The target is a nucleoside 2-deoxyribosyltransferase from unclassified Candidatus Saccharibacteria.

Target sequence: MKVIYLAGKNLDRANRVAKTLEDSGYSIPCNWYYNYKDDETNFGPEDEVQAVRSADVLVYLWESDQESARYEVGMAIALGKPVVVVHDNPKWFLQLPNVRAVSRDEDIIKALSEVG

Starting minibinder sequence: LLDRLFELATSDDFSERLPEIRRRLREVLRSDDRDDPTASQRYGATLGFLIFREDLEEEGDREAEEAAARRARRRYDAILAAAQ

Predicted structure:
Amino acid sequence: MKVIYLAGKNLDRANRVAKTLEDSGYSIPCNWYYNYKDDETNFGPEDEVQAVRSADVLVYLWESDQESARYEVGMAIALGKPVVVVHDNPKWFLQLPNVRAVSRDEDIIKALSEVG
Amino acid sequence: LLDRLFELATSDDFSERLPEIRRRLREVLRSDDRDDPTASQRYGATLGFLIFREDLEEEGDREAEEAAARRARRRYDAILAAAQ
């Protein structure tokens, strides 16, 4: 079973994507997007670092107004982990060898099956 | 290598420096050692900022770009401090 770290910001989008991934047999241990009040039960920075270190692949739900998700993406790339980003016009740093871009959220699962 | 990459990432001439930034990234990414934990985290902070900066530069918000650079420097320094 492959372990995913889901990086993003929009809670509805993250929950929708996470359900699809889990239904397909992936595990997402760090469920920061879960509708659980989103308070001190959220994972802290140290927990997120460890979750990225433990993941087999990072799935990045790109949005123009994000910051913390990008640091998690940067760490995954630095650790040599595959990244699947949902972005229809990725720029230079999202075109690195570890990074695979898809245009739509529904394309994520196909890209994950191709990740080595 | 990483300090120079971070310096380039925070430079005013970001777009002009892109070829050099990409070259240096390839050098670090080609390392197959298990890096000490701080190297990967510092690189992650640098690359995360680079990704963020491309978006900020496109939008032309200089105040946001400078604030983000300041936060990136704090994150980078904190990672170094925790490693020692």

All structures and outcomes here are computed predictions, not measurements.

The first mutant carries F52L, at a helix 3 position where the binder's Phe52 lies against target Glu67 and Arg70. Predicted affinity increases, and this becomes the incumbent. Leu52 keeps both contacts, while binder Phe49 gains target Tyr71 and binder Ile51 gains target Val73. The smaller side chain may let the helix settle closer.

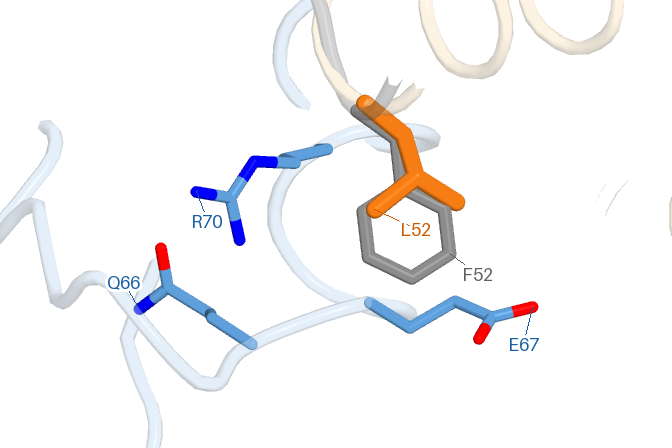
F52L, with the old side chain gray, the new one orange, and target Gln66, Glu67 and Arg70 blue. Each close-up shows one of several predicted models, with close polar atoms joined by dashes; the text counts only contacts that most of the models share.

F49Q, E54L and R75Q come together. Binder Phe49 and Arg75 rest on target Tyr71, while binder Glu54 hydrogen-bonds to the backbone of target Trp92 and Phe93. Computed binding goes down sharply, and no reliable pose emerges. Leucine cannot make those hydrogen bonds, a plausible cause, though the other substitutions may contribute.

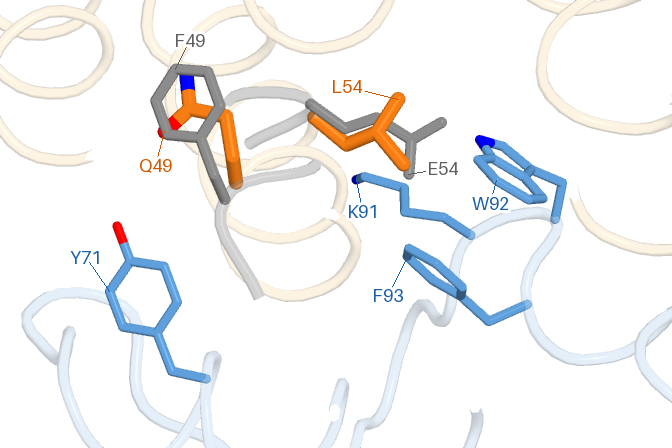
E54L and F49Q, with target Tyr71, Lys91, Trp92 and Phe93.

F14D, R26T and F49V alter residues that respectively graze target Phe93, lie on Trp92 and lie on Tyr71. The set is predicted to weaken binding. The new side chains make marginal contact at most, and binder Leu18, Ile21 and Leu25 lose contacts with target Phe93 or Trp92, suggesting that helix 2 loosens from this aromatic pair.

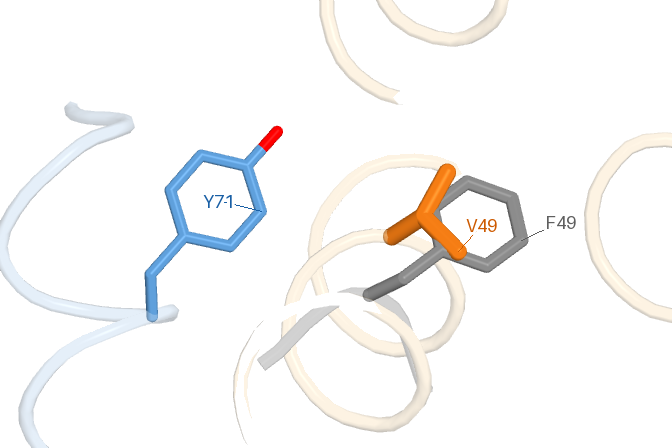
F49V beside target Tyr71.

In helix 3, A45F, L47E and G48W replace an alanine on target Tyr71, a leucine on Gly74 and Ile77, and a glycine skimming Arg70, Tyr71 and Gly74. The mutant is computed to be highly unfavorable and cannot be placed with confidence. A charge on a nonpolar patch and large rings where the helices approach closely could each be responsible.

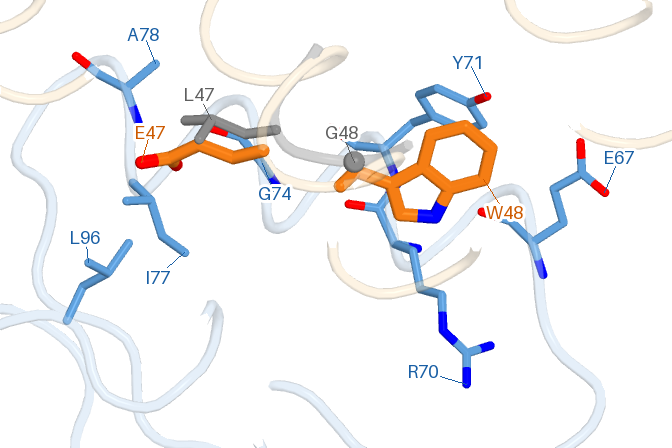
L47E and G48W laid onto the incumbent's pose, with target residues including Tyr71, Gly74 and Ile77.

L50Y and L52W put aromatics in place of leucines touching target Phe93 and the Glu67/Arg70 pair, respectively. Predicted affinity decreases greatly. There is no dependable pose to inspect, but crowding would fit the earlier preference for leucine over phenylalanine at binder position 52.

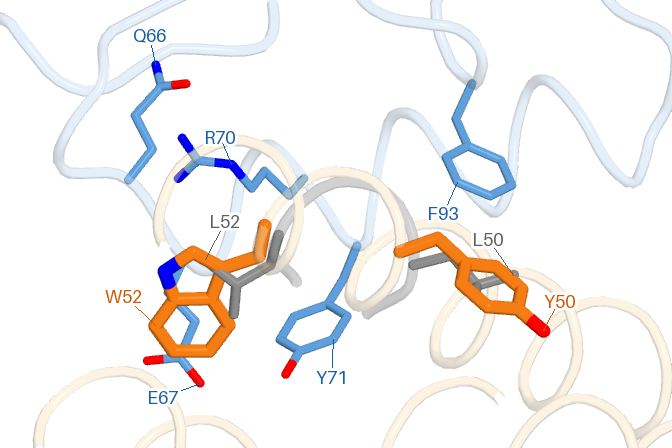
L50Y and L52W, with target Gln66, Glu67, Arg70, Tyr71 and Phe93.

The next mutant pairs S40V with F49V. Binder Ser40 hydrogen-bonds to target Arg53 and touches Leu79, and binder Phe49 lies on target Tyr71. Computed binding goes up, and both substitutions are kept. Val40 nestles against target Val49, Met75 and Leu79, while the binder's own Val49 makes no stable contact. The backbone of binder Arg34 now bonds to target Arg53, and binder Arg75 forms a salt bridge with target Glu48. Better nonpolar packing at position 40 is the likely benefit, although it is not tested alone.

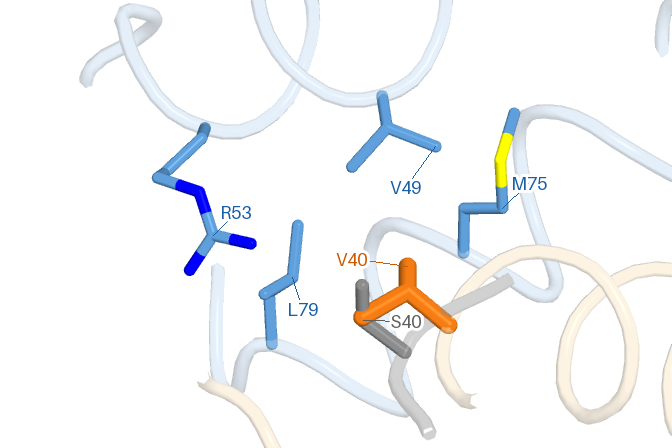
S40V among target Val49, Arg53, Met75 and Leu79.

Q41R changes a glutamine that leans on target Val49. Predicted affinity is essentially unchanged, so the incumbent stays. Arg41 keeps that contact and adds a salt bridge to target Asp47, but binder Pro37 leaves target Val49. The gain and loss may cancel.

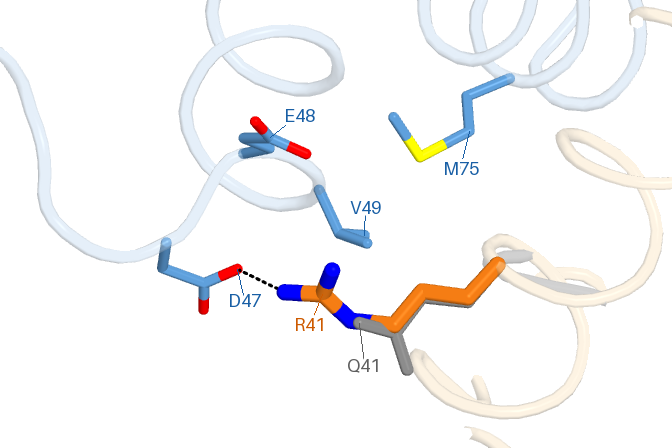
Q41R, with target Asp47, Glu48, Val49 and Met75.

F14W, P37V and L52Q replace residues that brush target Phe93, touch Val49 and touch Arg70, respectively. Computed binding holds about level, and none is retained. Trp14 finds no lasting partner, while Val37 and Gln52 keep their predecessors' contacts, suggesting some tolerance at these positions.

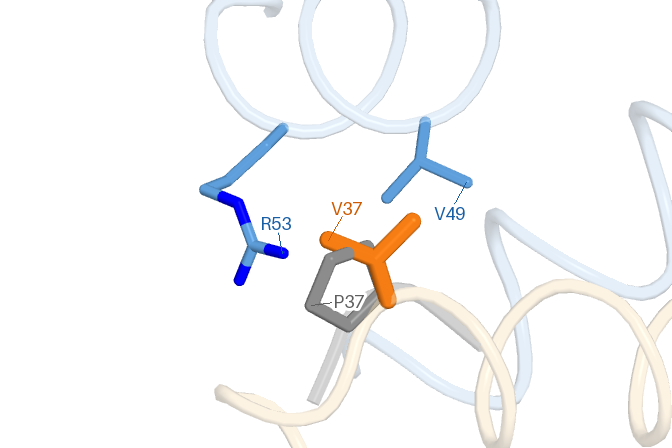
P37V near target Val49 and Arg53.

L50K and E54G both act opposite target Phe93, where the leucine meets the side chain and the glutamate bonds to the loop's backbone. The pair is predicted to diminish binding severely, and the pose becomes uncertain. Lost hydrogen bonds, a charge replacing a nonpolar contact and glycine's poor helix propensity are all possible causes.

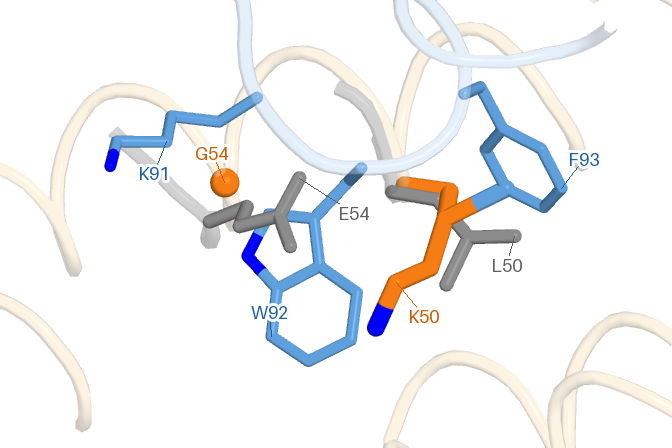
E54G and L50K, with target Lys91, Trp92 and Phe93.

L25P changes a helix 2 leucine lying on target Phe93 and Leu96. It comes with R34A and D35L in the following loop, where the arginine hydrogen-bonds to target Arg53 and Ala78 and the aspartate grazes Arg53. The combination is computed to be unfavorable. The loop finds replacement backbone hydrogen bonds, but Pro25 shifts to target Trp92 and binder Leu29 loses target Ile77. Proline may distort the helix.

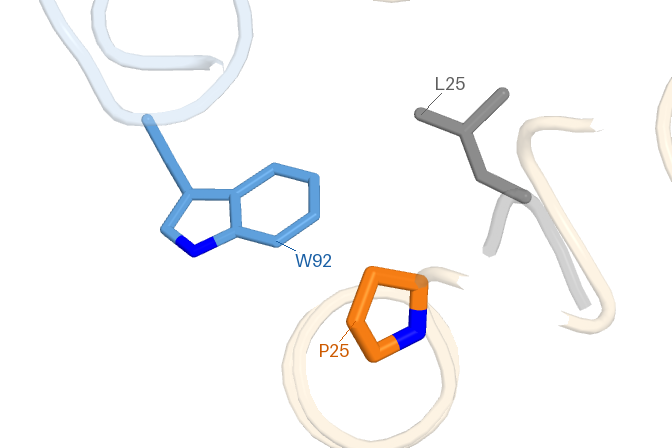
L25P beside target Trp92, with the old binder laid onto the new pose.

Also in helix 2, L18V and R22M replace residues resting on target Phe93 and Trp92, respectively. Predicted affinity decreases. Val18 switches to Trp92 and Met22 touches both rings, while binder Arg26 loses target Trp92 and binder Pro37 loses target Val49. With other contacts gained, the pattern offers no clear explanation.

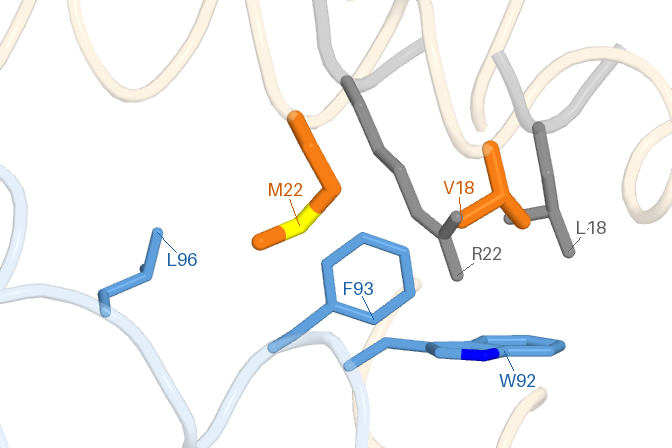
L18V and R22M, with target Trp92, Phe93 and Leu96.

L25V and D32I are combined with Q41R. Binder Leu25 sits on target Phe93 and Leu96, binder Asp32 has no regular partner, and binder Gln41 touches target Val49. The mutant is predicted to strengthen binding and becomes the incumbent. Val25 adds target Trp92, Ile32 grazes target Ala78, and Arg41 forms a salt bridge, this time with target Glu48. Binder Arg22 and Leu29 gain target Phe93 and Ala78, respectively, though binder Asp55 loses its hydrogen bond to target Trp62. Since Q41R alone is neutral, the gain probably needs at least one of the other substitutions, perhaps through a closer fit of helix 2.

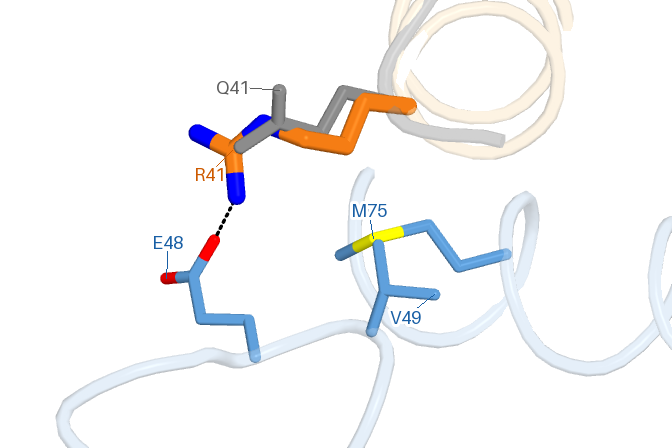
Q41R, with target Glu48, Val49 and Met75.

V25I, Y43H and E54F alter the valine on target Trp92, Phe93 and Leu96, a tyrosine on Ala78, and the glutamate bonded to the target's backbone. Computed binding goes down steeply. Ile25 and His43 make only glancing contacts, Phe54 touches target Trp92 without hydrogen bonds, and much of helix 2 leaves the aromatic pair. Every mutant lacking Glu54 has fared very poorly, which implicates that residue without isolating it.

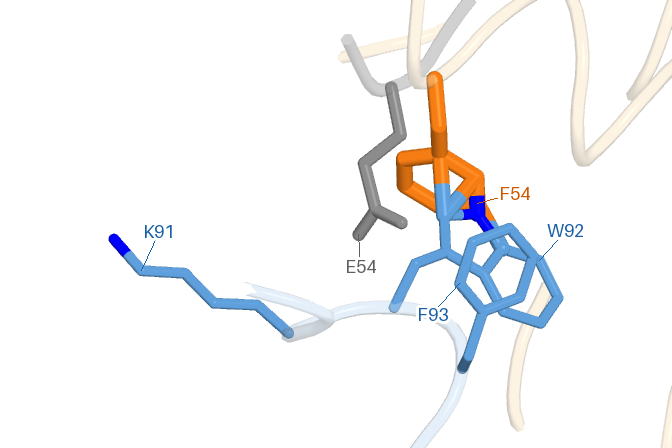
E54F beside target Lys91, Trp92 and Phe93.

D55A replaces an aspartate lightly touching target Trp62 and Lys91, and R75P a helix 4 arginine that pairs with Glu48 and lies on Tyr71. Together they are predicted to diminish binding. Ala55 meets Trp62 and Pro75 still reaches Tyr71, but the salt bridge is gone and binder Arg71 loses its packing against target Glu67. The missing charge or a proline-strained helix may be responsible.

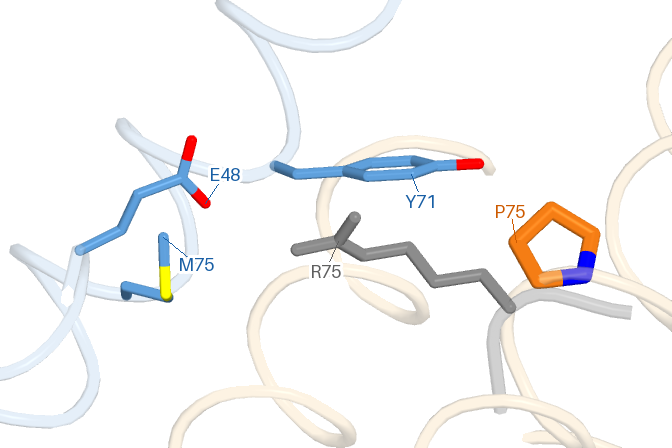
R75P, with target Glu48, Tyr71 and Met75.

V25W on its own enlarges the side chain facing target Trp92, Phe93 and Leu96. It is computed to be unfavorable. Trp25 keeps all three partners, but binder Arg22 loses target Phe93. The large ring may push helix 2 outward, though contacts gained on helix 3 leave the cause uncertain.

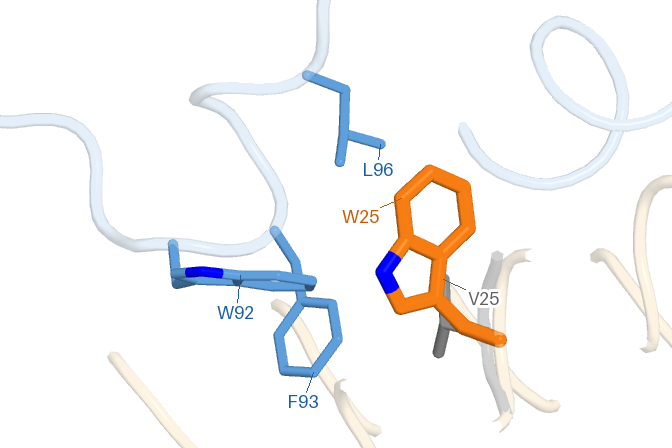
V25W against target Trp92, Phe93 and Leu96.

V25K puts a long, charged side chain opposite the same three target residues. Predicted affinity decreases. Lys25 retains only Phe93, and binder Arg22, Arg26 and Leu29 each lose a contact. This nonpolar patch probably accommodates a charge poorly.

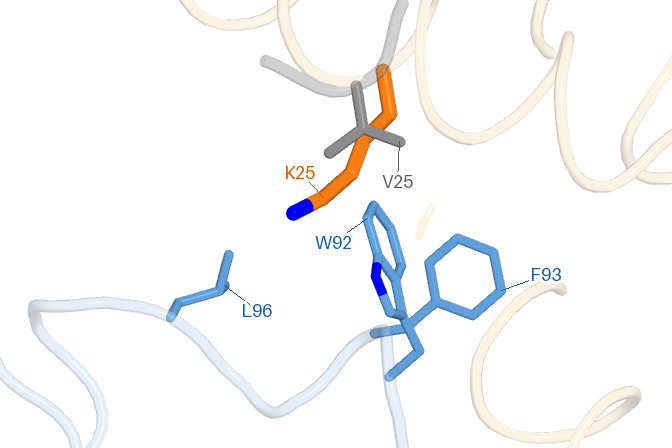
V25K against target Trp92, Phe93 and Leu96.

G44L and R75Y replace a glycine that skims target Arg70, Tyr71, Gly74 and Met75, and the arginine engaging Glu48 and Tyr71. The pair is predicted to weaken binding greatly. Leu44 meets target Met75, Tyr75 has no consistent partner, and contacts shift along helices 2 and 3. The leucine may wedge the proteins apart, compounding the lost salt bridge.

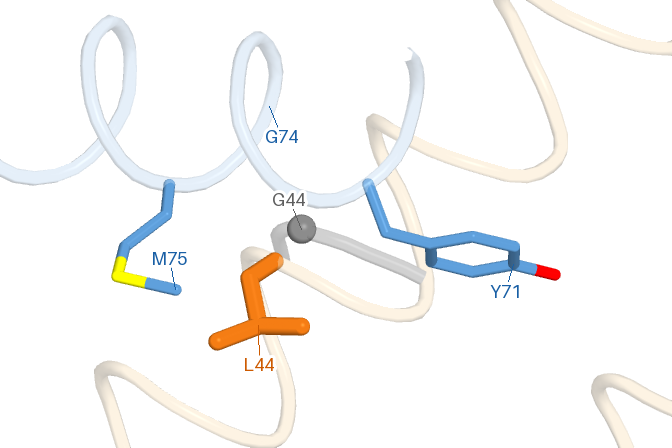
G44L, with target Tyr71, Gly74 and Met75.

The best design overall carries L25V, D32I, S40V, Q41R, F49V and F52L, and its predicted binding is far stronger than that of the starting design.

Final sequence: LLDRLFELATSDDFSERLPEIRRRVREVLRSIDRDDPTAVRRYGATLGVLILREDLEEEGDREAEEAAARRARRRYDAILAAAQ

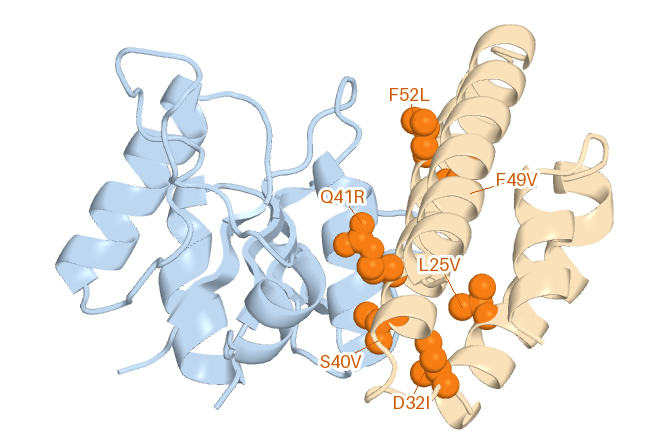
The final complex, with the target pale blue, the binder pale orange and side chains that differ from the start as orange spheres.

The predictions favor a binder that surrounds target Trp92 and Phe93, using aliphatic side chains at binder positions 18, 21, 25 and 50, flanked by Arg22 and Arg26. At position 25, valine is preferred to tryptophan or lysine. Binder Glu54 appears to anchor this region through hydrogen bonds to the target's backbone, although it is only ever replaced alongside other residues.

Along the target's helices, the favored design has valine at binder position 40, leucine at 47, glycines at 44 and 48, and a medium-sized residue such as leucine at 52. Binder Arg41 and Arg75 complement target Glu48, and binder Arg71 pairs with target Glu67. The predictions, many from combined substitutions, argue against removing Glu54 or Arg75, adding bulk at 44 or 48, placing aromatics at 52, putting charges at 25, 47 or 50, and introducing proline within helices 2 or 4.